Scientist: What surface does this nanobody cover on its target, a DOD-type homing endonuclease domain-containing protein from the Patescibacteria group?

Target: MIRIFSQLLSKNDQRYIRWKKSLKNRPPPWNKGKNKNNDLGVKKISDTLKTKKIDNFKIWRENAKKLEIIPNSKKLLNQDEDLAFLTGLILGDGHLAKASRTEVLRITLGTDKPNLWKYAAKIVNRVFNKKPNIRKRKHSEAMDITIYQNNLAKRLFIPLGPKRKYKLKLPTWIWNNKIFLISALKGLFEAEGSFSIHLKTCTYNFAFRNFNTSLLLEVKKALILFGYHPEERKTAIRLRKRDEALSFKQLIKFRTFK

Starting nanobody: QVQLVESGGSLVQPGGSLRLSCAASGRTSELVVVGWFRQAPGKEREFVAAINLILNRTNYADSAKGRFTLSRDNTKNTVYLQMNSLKPDDTAVYYCAAQLFYRNTGRPENYDYWGQGTQVTVSS

Folding the sequences together gives this model.
């Protein structure tokens, strides 16, 4: 692992590989073996290199951002299936807060779901162009996936601070595309969903549980758009019919990760 | 961005059978419902049958129950309407239609795409 600016990168990361290749375009140290006192051409070159040297790190940094070698927190996130999934996951189990100079995203997932938190860490890395910190909590069965970056709340369309203070909604760009809506539902249900069968009665229960009423209504509305008949409870949205619960499990590939 | 093409309409005798096809092309993965409507001369379009492609759930108008069967071939993006025990009252132009998201399947205004129609005539 090597730190490039504020980014810790492995040697296999495409950003590291591009960064390493860009180093051969850096200006060389000027005046190798000559000095400006004994050569008028060296003095002229020295003055030119001073000007270029002062500007070269700024130019290199801006080009590196363009080439995606280093993160660019001013760039909007790519609106794709990964961001849709991550948006749903953050609305369920994520926390956004102000940090001293940046913002922090923390996603807390159970240790009993190793395939989920490994997948989530990969998605965070792809979306933000930055490897997250992964830590098991000392006194609970939870894994924290953490990333610090500027403008997280604005770029995610998710407010900072306790989610209970807000009416939580999926961003409009997710609602406008069926594939993105399915990906966001996967994120929500992987975070806060459960699937169970009562064998004695042969009844099915695919539930999304959350205290935020606005988020429950968002989930209910999304399920209705596919023709499901969700049951609304005080803190849950549930699919209770066998064919609907099984269909939805397949639709979002519940607990299946590539 | 979706095109629907019906085929299989023809002239048949009362009591006969006919299979209509609705072939979908373009961005067909965005479809949630495929439905069949019909329109006899001088009448409004009426619902015949629909299938929810996500749930694989079918529903039929009362006039179609027991005689008509929907099926699908996902490899060809095609929905079939098998019509048995045909009656002169079944004479109409049959239209395939699709919804991008689920809504009440019996209402023509809830369908986002329509085919050109295929004529079915049932007469002696």
């Amino acid at each position: 692992m090597i730190r490039i600016f504020s980014q810790l990168l492995s040697k296999n990361d495409q950003r590291y590989i591009r960064w390493k290749k860009s180093l051969k375009n850096r200006p060389p140290p000027w005046n190798k073996g000559k000095n400006k006192n004994n050569d008028l051409g060296v003095k002229k070159i020295s003055d030119t290199l001073k000007t270029k040297k002062i500007d070269n790190f700024k130019i290199w940094r801006e080009n590196a951002k363009k080439l995606e070698i280093i993160p660019n927190s001013k760039k909007l996130l790519n609106q794709d299936e990964d961001l849709a999934f991550l948006t749903g996951l953050i609305l369920g189990d994520g926390h956004l807060a102000k940090a001293s100079r940046t913002e922090v995203l923390r996603i807390t997932l159970g240790t009993d779901k190793p395939n989920l938190w490994k997948y989530a860490a990969k998605i965070v890395n792809r979306v933000f162009n930055k490897k997250p910190n992964i830590r098991k909590r000392k006194h609970s069965e939870a894994m924290d996936i953490t990333i610090y970056q500027n403008n997280l709340a604005k770029r995610l369309f998710i407010p900072l601070g306790p989610k209970r203070k807000y009416k939580l909604k999926l961003p409009t760009w997710i609602w406008n595309n069926k594939i993105f809506l399915i990906s966001a539902l996967k994120g929500l249900f992987e975070a806060e969903g459960s699937f169970s069968i009562h064998l004695k009665t042969c009844t099915y229960n695919f539930a999304f549980r959350n205290f935020n009423t606005s988020l429950l209504l968002e989930v209910k509305k999304a399920l209705i758009l596919f023709g499901y008949h969700p049951e609304e409870r005080k803190t849950a949205i549930r699919l209770r019919k066998r064919d609907e619960a099984l269909s939805f499990k397949q639709l979002i590939k519940f607990r299946t990760f590539k | 961005q979706v095109q629907l093409v019906e085929s299989g309409g023809s002239l048949v005798q009362p009591g006969g059978s006919l299979r209509l096809s609705c072939a979908a092309s373009g961005r067909t993965s965005e479809l949630v419902v495929v439905g069949w409507f019909r329109q006899a001369p001088g009448k409004e379009r009426e619902f015949v049958a629909a299938i929810n492609l996500i749930l694989n759930r079918t529903n039929y108008a009362d006039s179609a129950k027991g005689r008509f069967t929907l099926s699908r071939d996902n490899t060809k993006n095609t929905v079939y309407l098998q019509m048995n025990s045909l009656k002169p009252d079944d004479t109409a132009v049959y239209y395939c239609a699709a919804q991008l998201f689920y809504r009440n399947t019996g209402r023509p205004e809830n369908y986002d795409y329509w085919g050109q129609g295929t004529q079915v005539t049932v007469s002696s």

Colleague: A patch of helices and loops, with hydrophobic Leu225, Phe226 and Tyr228 flanked by Lys178 and the acidic Asp243 and Glu244. Numbering is sequential along each chain, not by an antibody scheme. Every structure and outcome here is computed, not measured.

Scientist: Does Arg103 to Phe, in CDR3, make a better or worse binder?

Colleague: A much worse one, by prediction. Arg103 has no stable target contact, yet the mutant has no reliable pose. The contacts don't explain why.

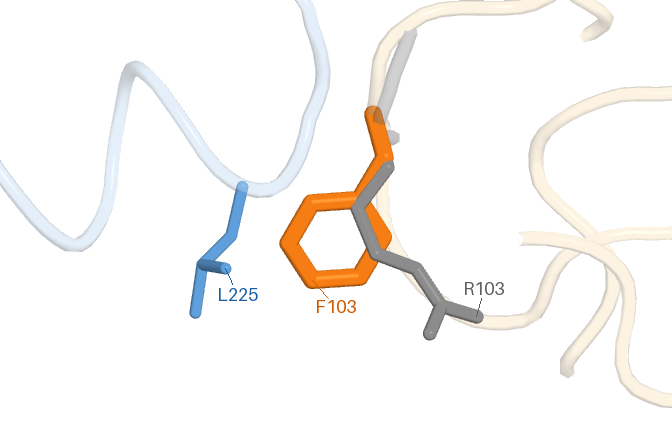
Arg103 to Phe overlaid on the earlier pose near target Leu225, with the old side chain gray, the new orange and target residues blue. Dashes in these pictures mark polar contacts in a single prediction; some don't hold up in repeat predictions, and the text doesn't count them.

Scientist: Is Glu30 to Leu, in CDR1, worse than the reference, our best design so far?

Colleague: No, it is predicted to be better and becomes the reference. Glu30 grazes target Lys178, while leucine also brushes Asn177 and Ile179. A nonpolar side chain may suit Ile179 better.

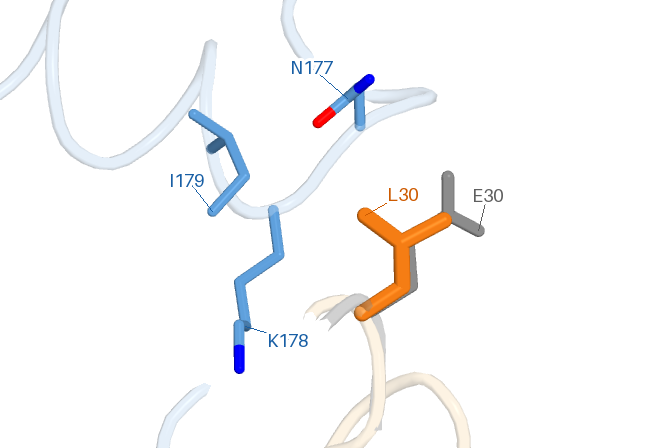
Glu30 to Leu beside target Asn177, Lys178 and Ile179.

Scientist: With Leu30 in place, does Arg103 to Phe lose affinity?

Colleague: It gains predicted affinity and is carried forward. Where arginine made no lasting contact, the ring lies against target Leu9, Tyr16 and Leu225, a plausible hydrophobic gain. Binder Asn110 also meets target Ser10 and hydrogen-bonds to the Lys11 backbone, while binder Asp112 forms a salt bridge with Lys11. This mutation's effect evidently depends on its background.

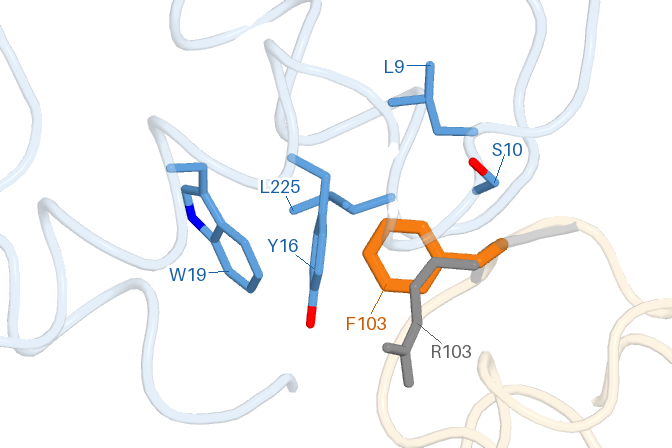
Arg103 to Phe among target Leu9, Ser10, Tyr16, Trp19 and Leu225.

Scientist: Could Arg57 to Pro, in CDR2, weaken the interaction?

Colleague: Yes, severely, in the prediction. Arg57 forms salt bridges with target Asp243 and Glu244. Proline has no charge to offer them, and no credible pose emerges.

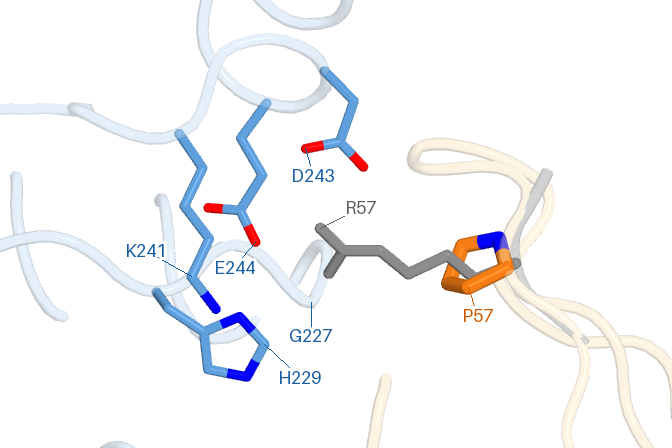
Arg57 to Pro overlaid on the earlier pose near target Asp243 and Glu244.

Scientist: Would Leu55 to Val, also in CDR2, hold the target more firmly?

Colleague: No, the modelled hold is far weaker. Leucine rests against target Gly227, Tyr228 and Glu244, whereas valine keeps only Tyr228. It is probably too short.

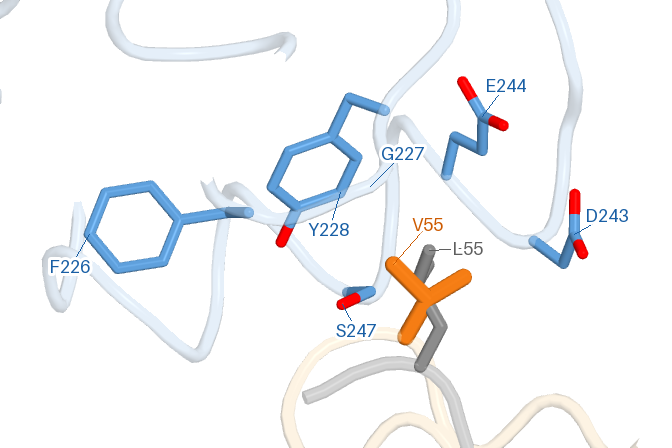
Leu55 to Val beside target Gly227, Tyr228 and Glu244.

Scientist: Is the binder better or worse with Arg57 to Gln?

Colleague: Much worse, as computed. Glutamine is polar but neutral, and both salt bridges vanish with no steady contact replacing them. Polarity alone seems insufficient for this acidic pair.

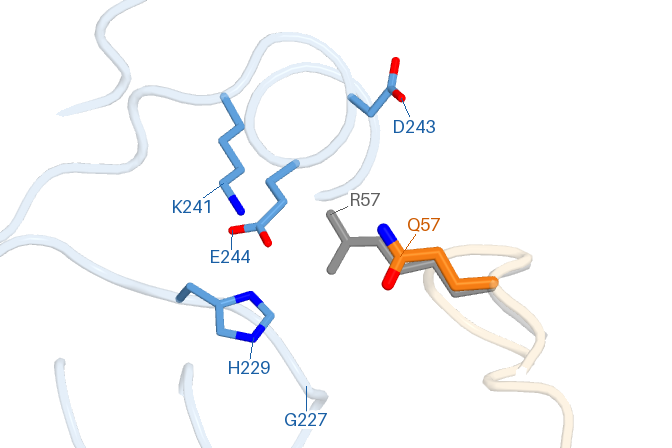
Arg57 to Gln near target Asp243 and Glu244.

Scientist: Does Leu55 to Thr bind less well than the reference?

Colleague: Yes, by a wide predicted margin. Like valine, threonine keeps only target Tyr228, and binder Phe101 also loses touch with target Leu181. Both replacements are short and beta-branched, which suggests that leucine's reach matters.

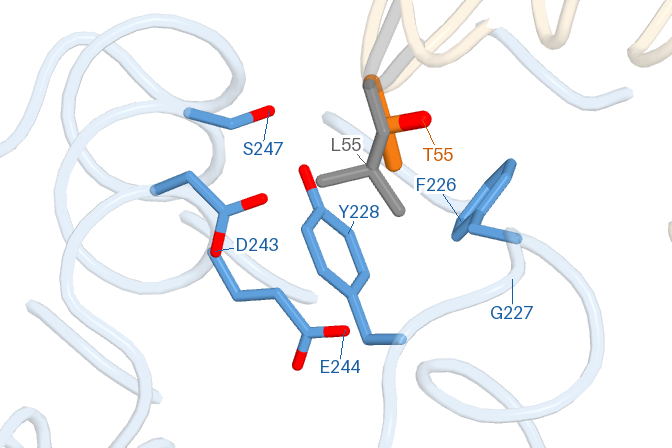
Leu55 to Thr beside target Gly227, Tyr228 and Glu244.

Scientist: Does Leu30 to Ala cost affinity?

Colleague: Yes, a great deal of predicted affinity. In the current reference, Leu30 nestles against target Asn177 and Ile179, while alanine only skims Lys178. Being nonpolar apparently isn't enough without some bulk.

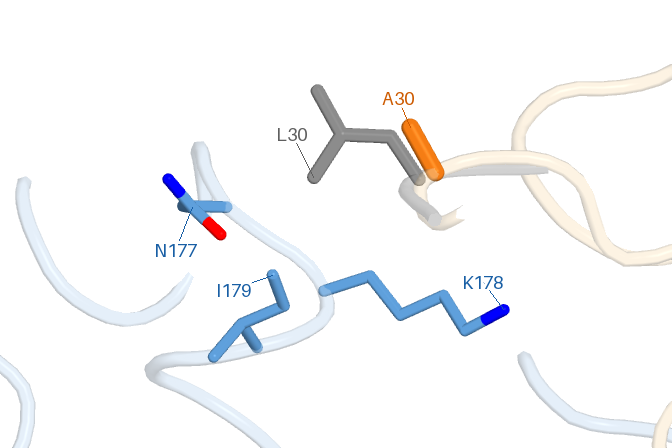
Leu30 to Ala near target Asn177, Lys178 and Ile179.

Scientist: Could Leu30 to Ile together with Leu31 to Pro weaken binding?

Colleague: Yes, a large weakening is expected. Ile30 trades leucine's packing for a backbone hydrogen bond to target Lys178. Pro31, which has no amide hydrogen, loses Leu31's backbone bond to that lysine. The pose shifts, and binder Ser29 loses its own Lys178 bond, while Asn110 leaves target Ser10 and Lys11. Neither mutation can be blamed alone.

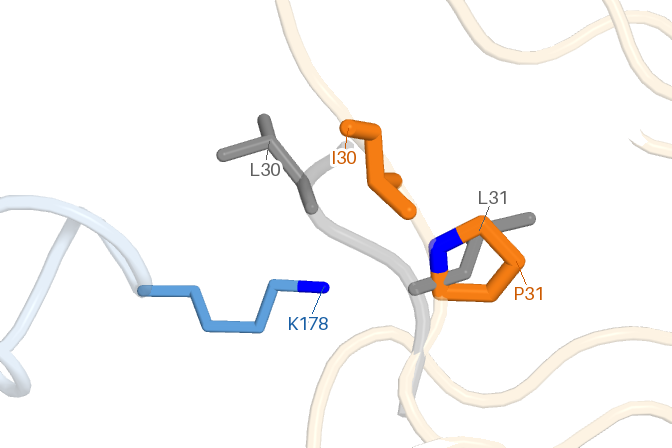
Leu30 to Ile and Leu31 to Pro beside target Lys178.

Scientist: Would Leu31 to Ser with Phe101 to Leu, in CDR3, give a firmer grip?

Colleague: No, a much looser one is predicted. Ser31 keeps the backbone bond to target Lys178. Phe101 spans target Asn177, Lys178, Leu181, Leu225 and Phe226, whereas Leu101 touches Leu8 and Leu225. The pose moves: binder Leu30 gains a backbone bond to Lys178, but Asn110 and Asp112 lose their contacts around target Lys11. Losing the ring may matter, though the pair doesn't isolate it.

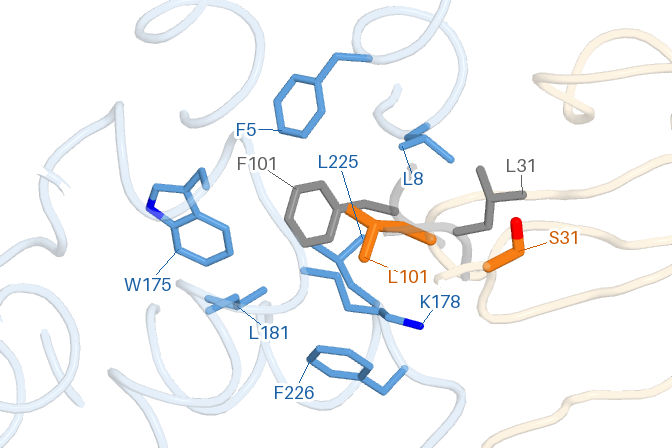
Phe101 to Leu and Leu31 to Ser near target Leu8, Lys178, Leu181, Leu225 and Phe226.

Scientist: Does Tyr111 to Pro, in CDR3, improve or worsen the binder?

Colleague: It worsens it sharply in the prediction. Tyr111 has no persistent target contact, yet the mutant finds no dependable pose. Proline might distort the loop, but the contacts can't tell us.

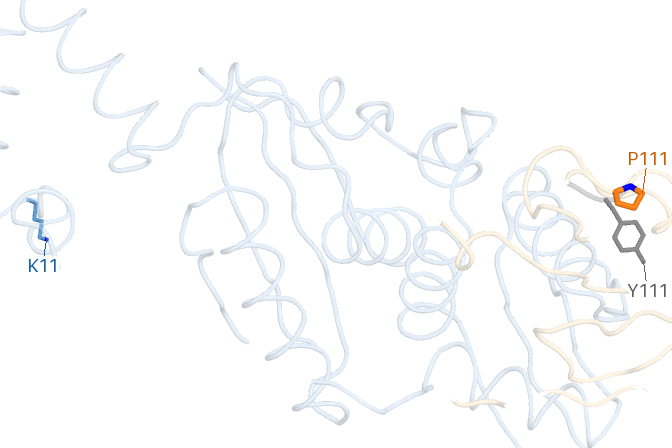
Tyr111 to Pro near target Lys11.

Scientist: Is Arg57 to Leu worse than the reference?

Colleague: Yes, far worse, as modelled. Leucine cannot replace the salt bridges to target Asp243 and Glu244, and the pose becomes uncertain. Proline, glutamine and leucine all lack the positive charge, the likeliest shared cause.

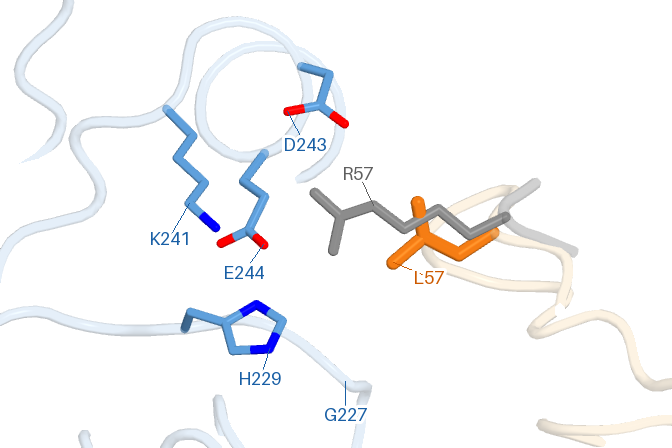
Arg57 to Leu overlaid on the earlier pose near target Asp243 and Glu244.

Scientist: Does Tyr111 to Asp lose affinity?

Colleague: Yes, the predicted loss is large. Again no direct contact is at stake, yet no convincing pose remains. Since aspartate and proline both fare badly, the tyrosine may support the shape of CDR3.

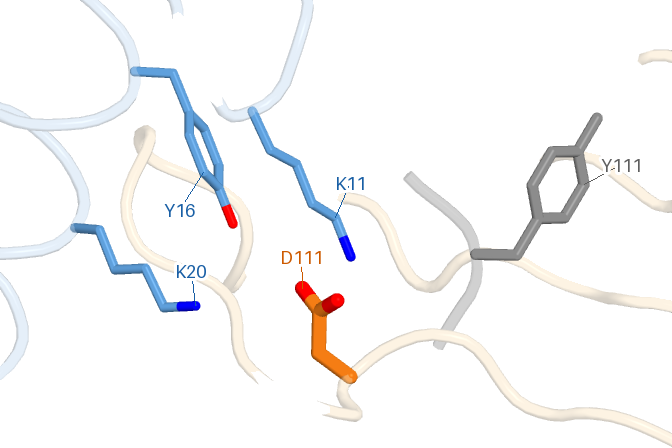
Tyr111 to Asp overlaid on the earlier pose near target Lys11, Tyr16 and Lys20.

Scientist: Could Leu31 to Tyr weaken the interaction?

Colleague: Yes, it is expected to weaken it greatly. Both residues make the same backbone hydrogen bond to target Lys178, so the contacts leave this unexplained.

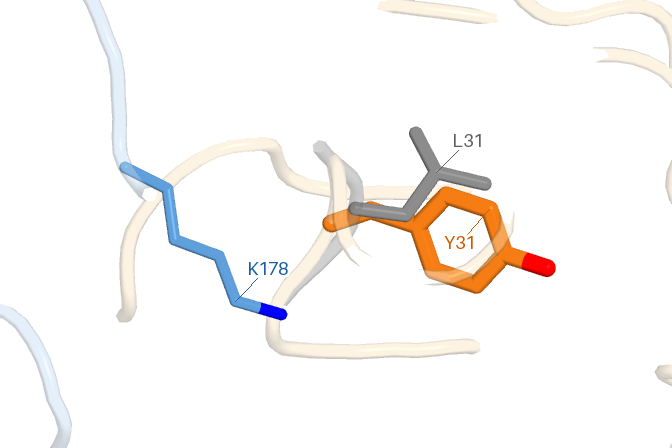
Leu31 to Tyr beside target Lys178.

Scientist: With Asn52 to His, in CDR2, would the binder hold on more tightly?

Colleague: No, far less tightly, by prediction. Asn52 hydrogen-bonds to the backbone of target Phe226, and histidine yields no trustworthy pose. Its larger ring may not fit that bond's geometry.

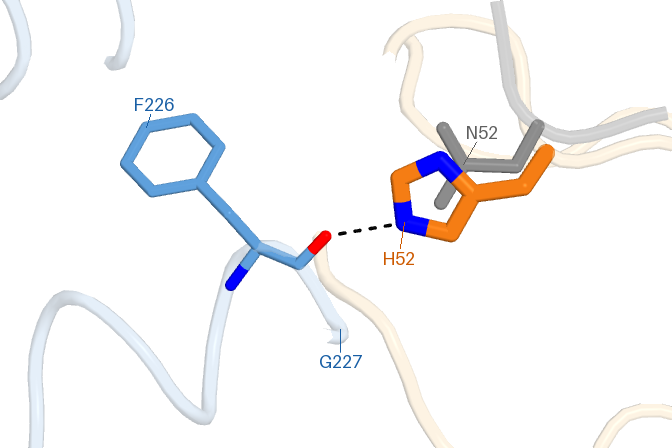
Asn52 to His beside target Phe226 and Gly227.

Scientist: Do Ser29 to Asp in CDR1 and Asn56 to Gly in CDR2 together make a better or worse binder?

Colleague: A better one, as computed, and both enter the reference. Asp29 keeps serine's backbone bond to target Lys178, and position 56 has no stable contact either way. Aspartate might complement the lysine's charge, or glycine might ease a turn, but the contacts show neither, and the credit is joint.

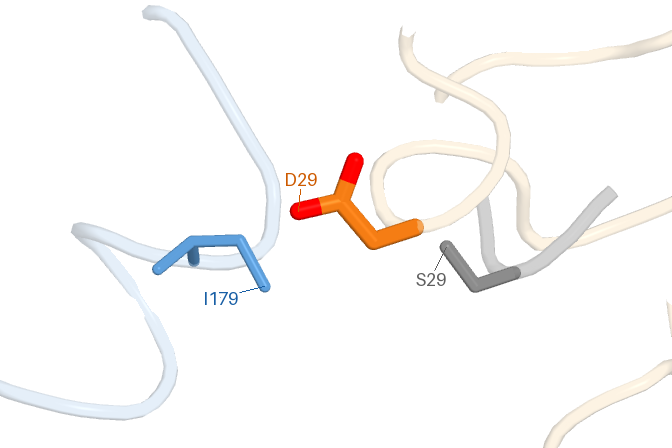
Ser29 to Asp near target Ile179.

Scientist: Is Phe101 to Gly worse at binding than that reference?

Colleague: Yes, it is predicted to be much worse. The ring's broad packing shrinks to a glancing touch on target Phe226, and the binder adopts a different pose. This single mutation suggests that Phe101 anchors the interface.

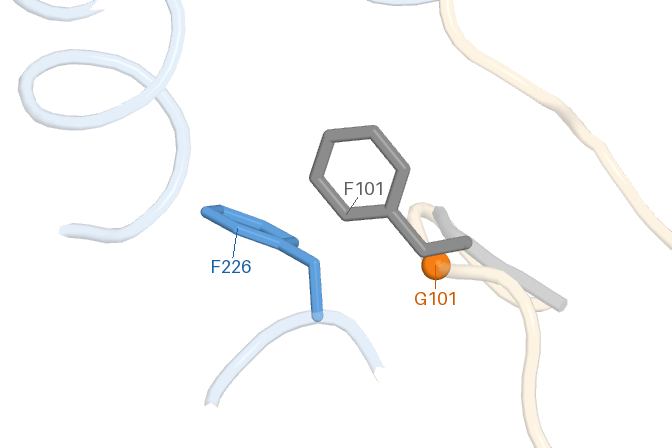
Phe101 to Gly near target Phe226.

Scientist: Which design is best overall?

Colleague: The one combining Ser29 to Asp, Glu30 to Leu, Asn56 to Gly and Arg103 to Phe. It is predicted to bind far better than the start, with a confidently modelled interface.

Final nanobody: QVQLVESGGSLVQPGGSLRLSCAASGRTDLLVVVGWFRQAPGKEREFVAAINLILGRTNYADSAKGRFTLSRDNTKNTVYLQMNSLKPDDTAVYYCAAQLFYFNTGRPENYDYWGQGTQVTVSS

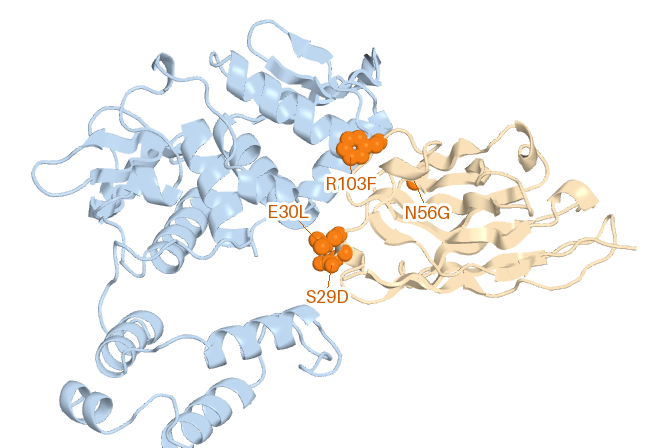
The final complex, with the target pale blue, the binder pale orange and side chains that differ from the start as orange spheres.

Scientist: So what does this target want from a binder?

Colleague: The predictions favor aromatic packing from CDR3. Phe101 lies between target Lys178, Leu181, Leu225 and Phe226, and Tyr102 covers Phe226 and Gly227 while bonding backbone to backbone with Leu225. Phe103 helps once Leu30 is present, though its final packing is only against Leu225.

In CDR2, they favor a compact amide at 52 for the target's Phe226 backbone, leucine's reach at 55, and a positive charge at 57 for target Asp243 and Glu244, despite nearby Lys241. Binder Ile54, never varied, adds packing against target Tyr228 and Leu251. In CDR1, they favor leucine at 30 against target Asn177 and Ile179, with backbone bonds from 29 and 31 to Lys178. Asp29 and Gly56 are supported only as a pair.

They disfavor shortening binder residues 30, 55 or 101, enlarging 52 to histidine, or removing the charge at 57. They also caution against replacing Leu31 or Tyr111, whose side chains seem to matter without any steady contact with the target.